# Substitutions in a nanobody directed at a Bacteroidales nucleotidyltransferase

The starting design is a 120-residue nanobody modelled against a nucleotidyltransferase from Bacteroidales.

Target: MKLIELNLQRILDLCRKHKVKTLSVFGSILTDRFNDQSDVDLLVDFEPIDHDTFDYVGNYFDLKDSLEQLFNRKVDLIEYGKNLNPIFKALVDKKKQLIYG

Starting nanobody: QVQLVESGGGLVQAGGSLRLSCAASGSGIGIFYSGWYRQAPGKQREVVATSDLDGITNYADSVKGRFTISRDNDKNTVDLQMNNLKPEDTADYYCRARIFSISGRGDDYWGQGTQVTVSS

Numbering is sequential along each chain. Tyr33 in CDR1 lies against a hydrophobic helical face formed by the target's Tyr56, Val57, Tyr60 and Phe61. CDR2 meets the target loop from His51 to Asp55, while CDR3 pairs charges with the target's Asp41, Lys64, Asp65, Lys74 and Asp76.

All structures and effects on binding described here are computer predictions rather than measurements. Each design alters the nanobody and is compared with its parent, the best design so far.

## Phenylalanine in place of Arg98, asparagine in place of Arg105

These CDR3 substitutions give a poorer predicted binder, with no reliable placement. In the parent, Arg98 hydrogen-bonds to the target's Tyr60 and Leu77 backbone, and Arg105 forms salt bridges with its Asp41 and Asp76. Neither replacement is charged, which may weaken the hold on this acidic patch.

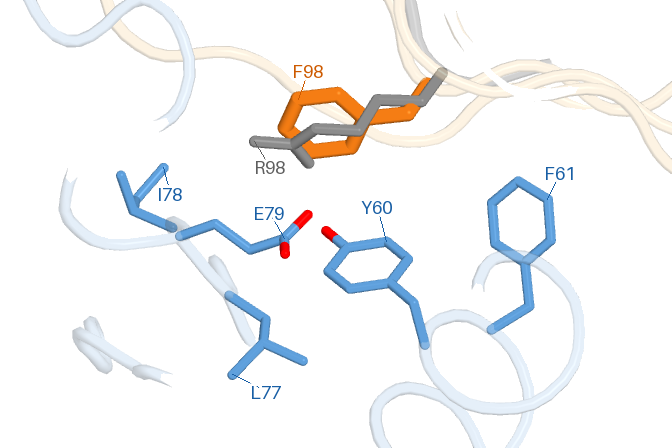
Phenylalanine in place of Arg98 near target Tyr60 and Phe61, with the old side chain gray, the new orange and target residues blue. Each close-up shows one of several predicted models, with close polar atoms joined by dashes; some don't hold up in repeat predictions, and the text doesn't count them.

## Leucine in place of Tyr33, aspartate in place of Ser51, tyrosine in place of Arg96, asparagine in place of Asp108

Computed binding goes down sharply, and the complex becomes uncertain. The substitutions span all three CDRs. Ser51 only grazed the target's Val57, but Arg96 and Asp108 paired with its Asp65 and Lys64. Removing both charges is a plausible cause, though four simultaneous changes prevent attribution.

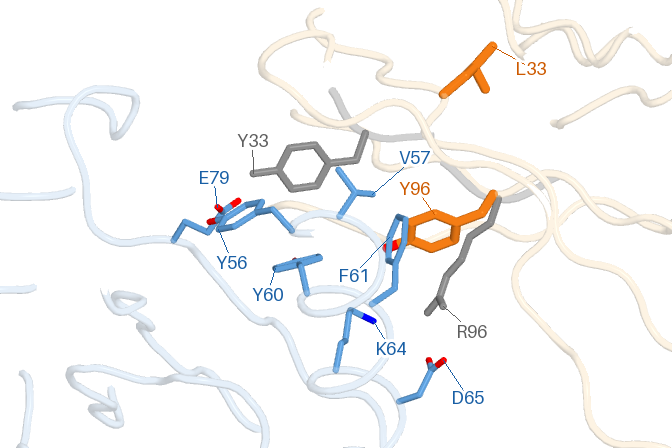
Leucine in place of Tyr33 and tyrosine in place of Arg96, overlaid on the parent's pose near target Tyr60, Phe61 and Asp65.

## Tyrosine in place of Phe32, histidine in place of Asn58

This design is a better predicted binder and becomes the parent. In CDR1, Tyr32 turns a marginal contact into a hydrogen bond with the target's Asn83. In CDR2, Asn58 touched only the target's Asp55, whereas histidine also rests against Phe54 and hydrogen-bonds to the backbone of His51 and Phe54. Either polar ring could contribute.

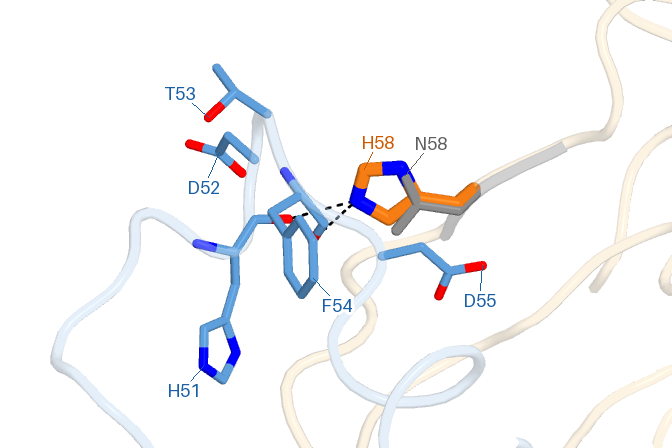
Histidine in place of Asn58, beside target His51, Phe54 and Asp55.

## Asparagine in place of His58, serine in place of Gly104

Computed binding falls steeply. Asn58 retains contact with the target's Asp55 but gives up both backbone hydrogen bonds, suggesting that histidine fits this loop better. In CDR3, Gly104 brushed the target's Leu84 and Asn85, while serine makes no lasting contact.

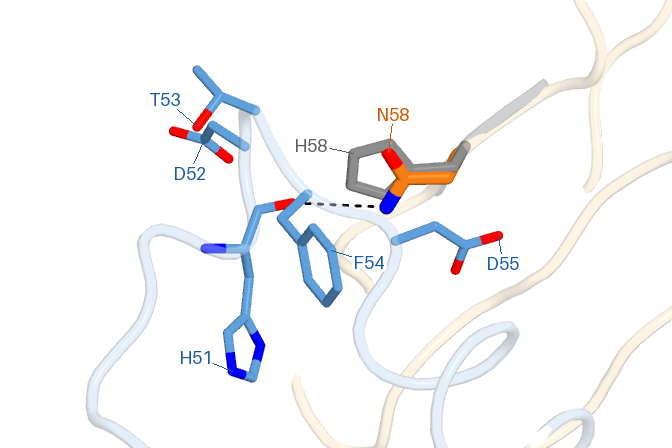
Asparagine in place of His58, beside target His51, Phe54 and Asp55.

## Tryptophan in place of Tyr33, isoleucine in place of Gly106

The result is a much poorer predicted binder that cannot be placed reliably. Tyr33 fitted against the target's helical face and hydrogen-bonded to its Glu79, while Gly106 in CDR3 skimmed its Asp76. Both replacements are bulkier, so crowding is possible at either site.

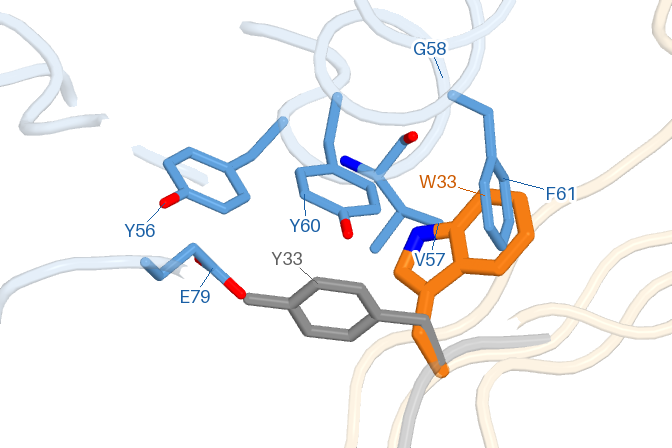
Tryptophan in place of Tyr33, overlaid on the parent's pose near target Tyr56, Tyr60 and Glu79.

## Leucine in place of Thr50, isoleucine in place of Arg98

Computed binding goes down. Leu50 in CDR2 touches the target's Val57 and Phe61 but lacks threonine's hydrogen bond to Asp55. Ile98 stays against the target's Tyr60 and Phe61 without arginine's hydrogen bonds. His58 also loses its bond to the target's His51, and new Tyr32 contacts apparently fail to compensate.

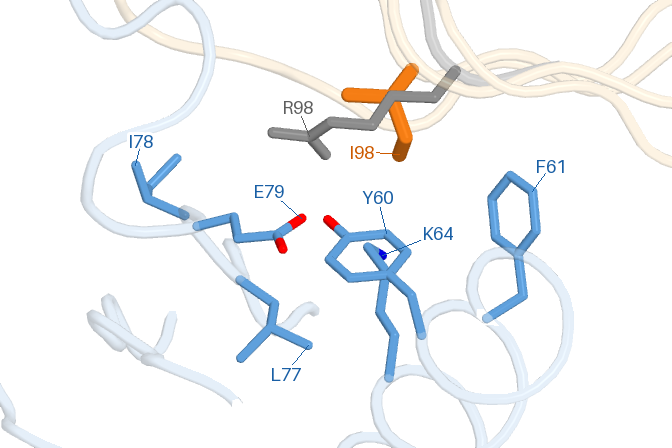
Isoleucine in place of Arg98, near target Tyr60 and Phe61.

## Proline in place of Arg96, glutamate in place of Gly106

This pair makes a far poorer predicted binder, of uncertain orientation. Proline cannot reproduce the salt bridge from Arg96 to the target's Asp65 and may distort CDR3. Glutamate would bring negative charge close to the target's Asp76.

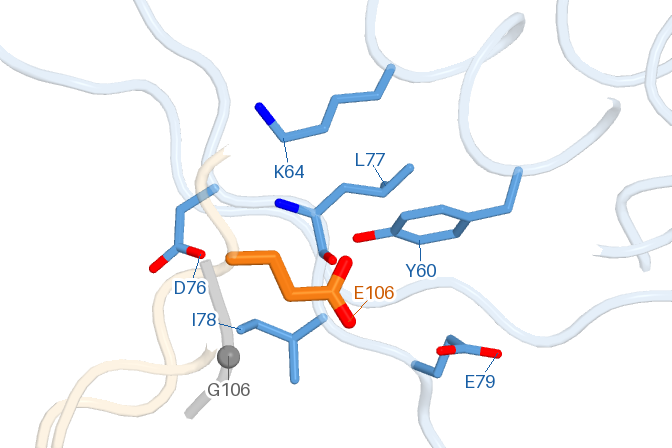
Glutamate in place of Gly106, overlaid on the parent's pose near target Asp76.

## Lysine in place of Arg96, leucine in place of Asp108

Computed binding drops heavily, and no dependable arrangement emerges. Both original residues flanked the target's Phe61 while forming salt bridges. Lysine preserves the charge facing the target's Asp65, albeit with a different shape, but leucine cannot pair with its Lys64.

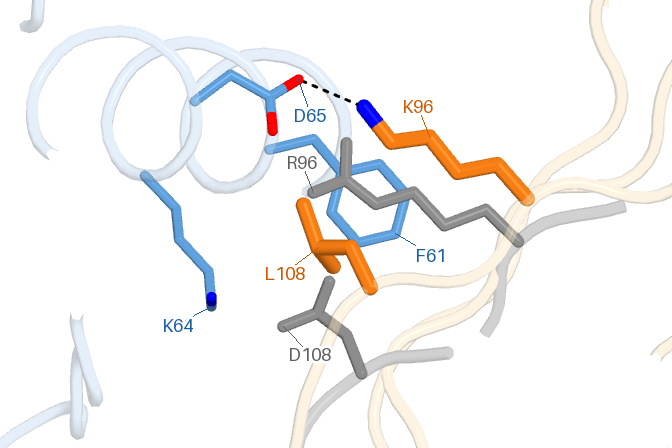
Leucine in place of Asp108 and lysine in place of Arg96, near target Phe61, Lys64 and Asp65.

## Histidine in place of Tyr32, leucine in place of Tyr33

Computed binding goes up, and both CDR1 substitutions are carried forward. Leu33 keeps tyrosine's contacts with the target's Tyr56, Val57, Tyr60 and Phe61. His32 takes over the hydrogen bond to the target's Glu79, leaving Asn83. An aromatic ring thus appears unnecessary at position 33, so leucine alone probably does not explain the earlier four-substitution result.

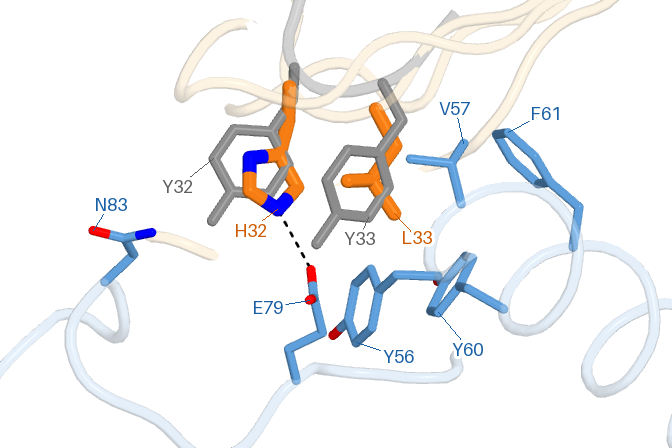
Histidine in place of Tyr32 and leucine in place of Tyr33, near target Tyr60, Glu79 and Asn83.

## Tyrosine in place of Thr50, glutamate in place of Asp108

A much poorer predicted binder results, with its position unresolved. Tyrosine may be too large for the space threonine occupied beside the target's Asp55 and Val57. Glutamate retains the charge facing the target's Lys64, but its extra length could disturb that pairing.

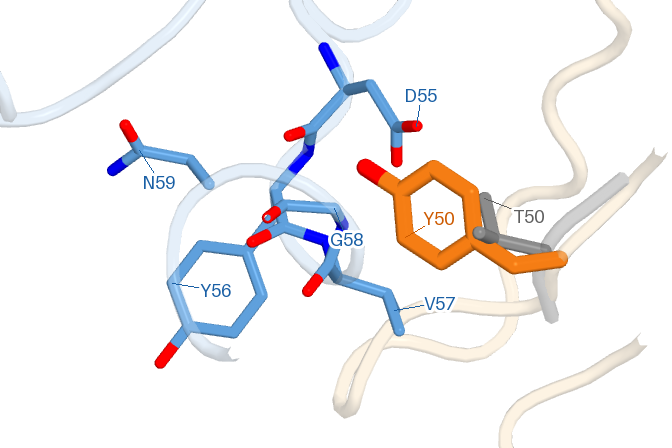
Tyrosine in place of Thr50, overlaid on the parent's pose near target Asp55 and Val57.

## Threonine in place of Leu53, lysine in place of Arg96

Computed binding goes down markedly. Lys96 nevertheless keeps arginine's contacts with the target's Phe61 and Asp65, and Thr53 in CDR2 loses only a glancing contact with its Asn83. Elsewhere, Arg105 leaves the target's Phe88 and Asp108 approaches its like-charged Asp65. These shifts do not clearly explain so large a decline.

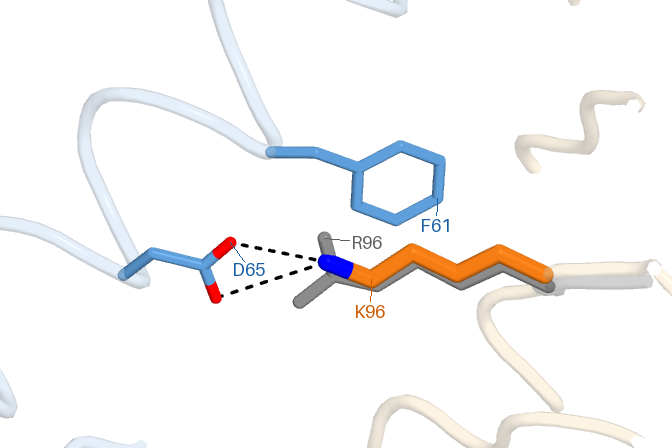
Lysine in place of Arg96, near target Phe61 and Asp65.

## Glutamate in place of Asp54, asparagine in place of Arg98

This design is a poorer predicted binder. Glu54 in CDR2 loses aspartate's faint contact with the target's Lys82. Asn98 still hydrogen-bonds to the target's Tyr60 and touches Phe61, but no longer lies against Tyr60 or reaches Leu77. A short polar side chain may cover this aromatic surface inadequately.

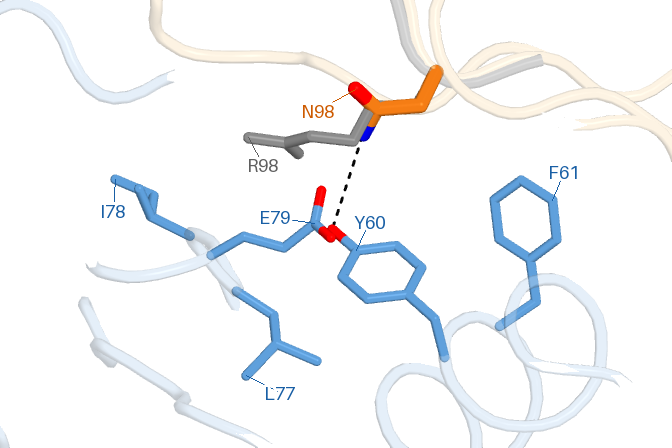
Asparagine in place of Arg98, near target Tyr60, Phe61 and Leu77.

## Leucine in place of Arg98, serine in place of Gly104

Computed binding is essentially unchanged, and the parent stays. Leu98 covers the target's Tyr60 and Phe61 without arginine's hydrogen bonds, Ser104 makes no steady contact, and Asp107 loses its salt bridge to the target's Lys74. Nonpolar contact seems sufficient at position 98. Serine's tolerance here also points toward His58 removal as the cause of the earlier decline.

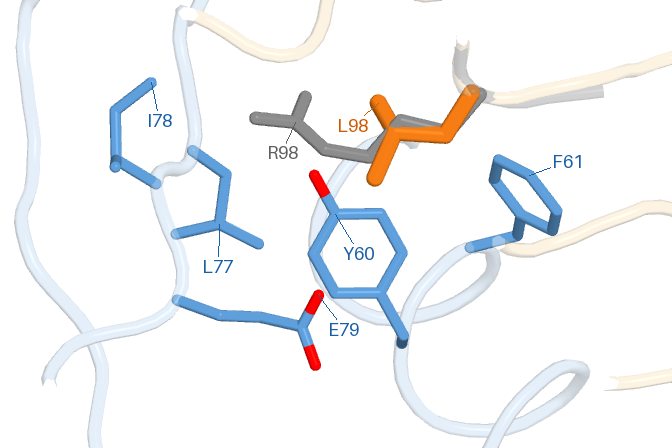
Leucine in place of Arg98, near target Tyr60 and Phe61.

## Valine in place of Thr50, leucine in place of Arg105

Together these yield a far poorer predicted binder. Valine resembles threonine but lacks its hydroxyl, keeping the target's Val57 while losing Asp55. Arg105 bridged the target's Asp41 and Asp76 and lay along Phe26, Ile78 and Phe88; leucine retains only Phe88. Both sites appear to need their polar groups.

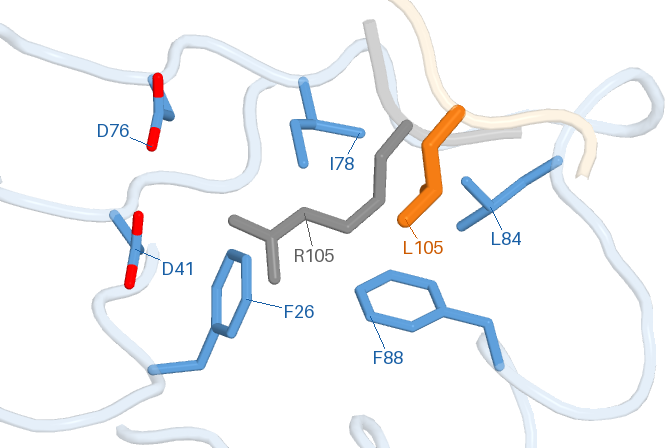
Leucine in place of Arg105, near target Asp41, Asp76 and Phe88.

## Serine in place of Thr50, lysine in place of Arg105

Computed binding declines. Serine preserves the hydrogen bond to the target's Asp55 and contact with Val57, whereas lysine holds none of arginine's contacts. Charge alone seems insufficient at position 105, perhaps because arginine's broad guanidinium group can span two carboxylates.

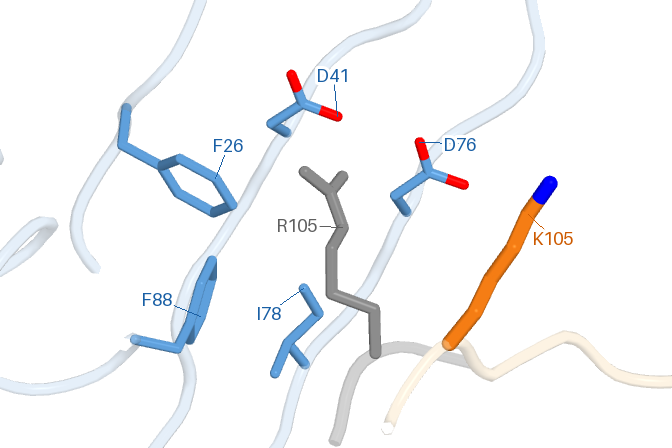
Lysine in place of Arg105, near target Asp41 and Asp76.

## Proline in place of Leu53, tyrosine in place of Ile56, leucine in place of Arg98, glutamate in place of Asp107

The combination is a better predicted binder and is retained. In CDR2, Pro53 makes no persistent contact, and Tyr56 meets the target's His51 as isoleucine did. Leu98 again covers the target's Tyr60 and Phe61. Glu107 keeps the salt bridge to the target's Lys74, which Asp107 lost in the previous Leu98 design. Its longer reach may help, but the contacts do not establish the source of the gain.

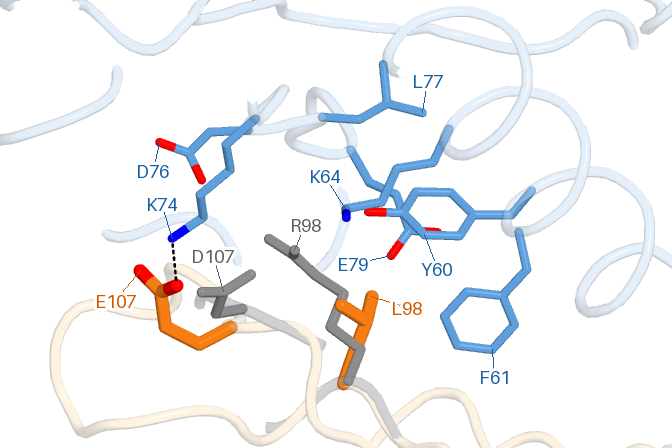
Leucine in place of Arg98 and glutamate in place of Asp107, near target Tyr60, Phe61 and Lys74.

## The final design and the target's preferences

This last design is the best overall, a far better predicted binder than the start, with a confidently modelled interface. It carries His32, Leu33, Pro53, Tyr56, His58, Leu98 and Glu107.

Final nanobody: QVQLVESGGGLVQAGGSLRLSCAASGSGIGIHLSGWYRQAPGKQREVVATSDPDGYTHYADSVKGRFTISRDNDKNTVDLQMNNLKPEDTADYYCRALIFSISGRGEDYWGQGTQVTVSS

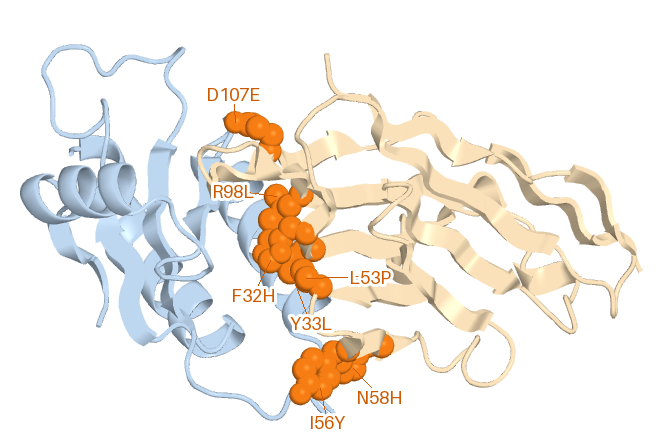
The final complex, with the target pale blue, the nanobody pale orange and side chains differing from the start as orange spheres.

The predictions favor a hydrophobic center, with leucines at nanobody positions 33 and 98 covering the target's Tyr60 and Phe61. Around it they favor His32 bonding to the target's Glu79, a small hydroxyl-bearing Thr50 at its Asp55, and His58 along its loop backbone. In CDR3, they favor Arg96 opposite the target's Asp65, Arg105 between Asp41 and Asp76, an acidic residue 107 opposite Lys74, and Asp108 opposite Lys64.

Because substitutions came in groups, individual preferences remain inferences. On that basis, the predictions argue against tryptophan at 33, larger or nonpolar residues at 50, replacing Gly106, and altering Arg96, Arg105 or Asp108, even when charge is preserved.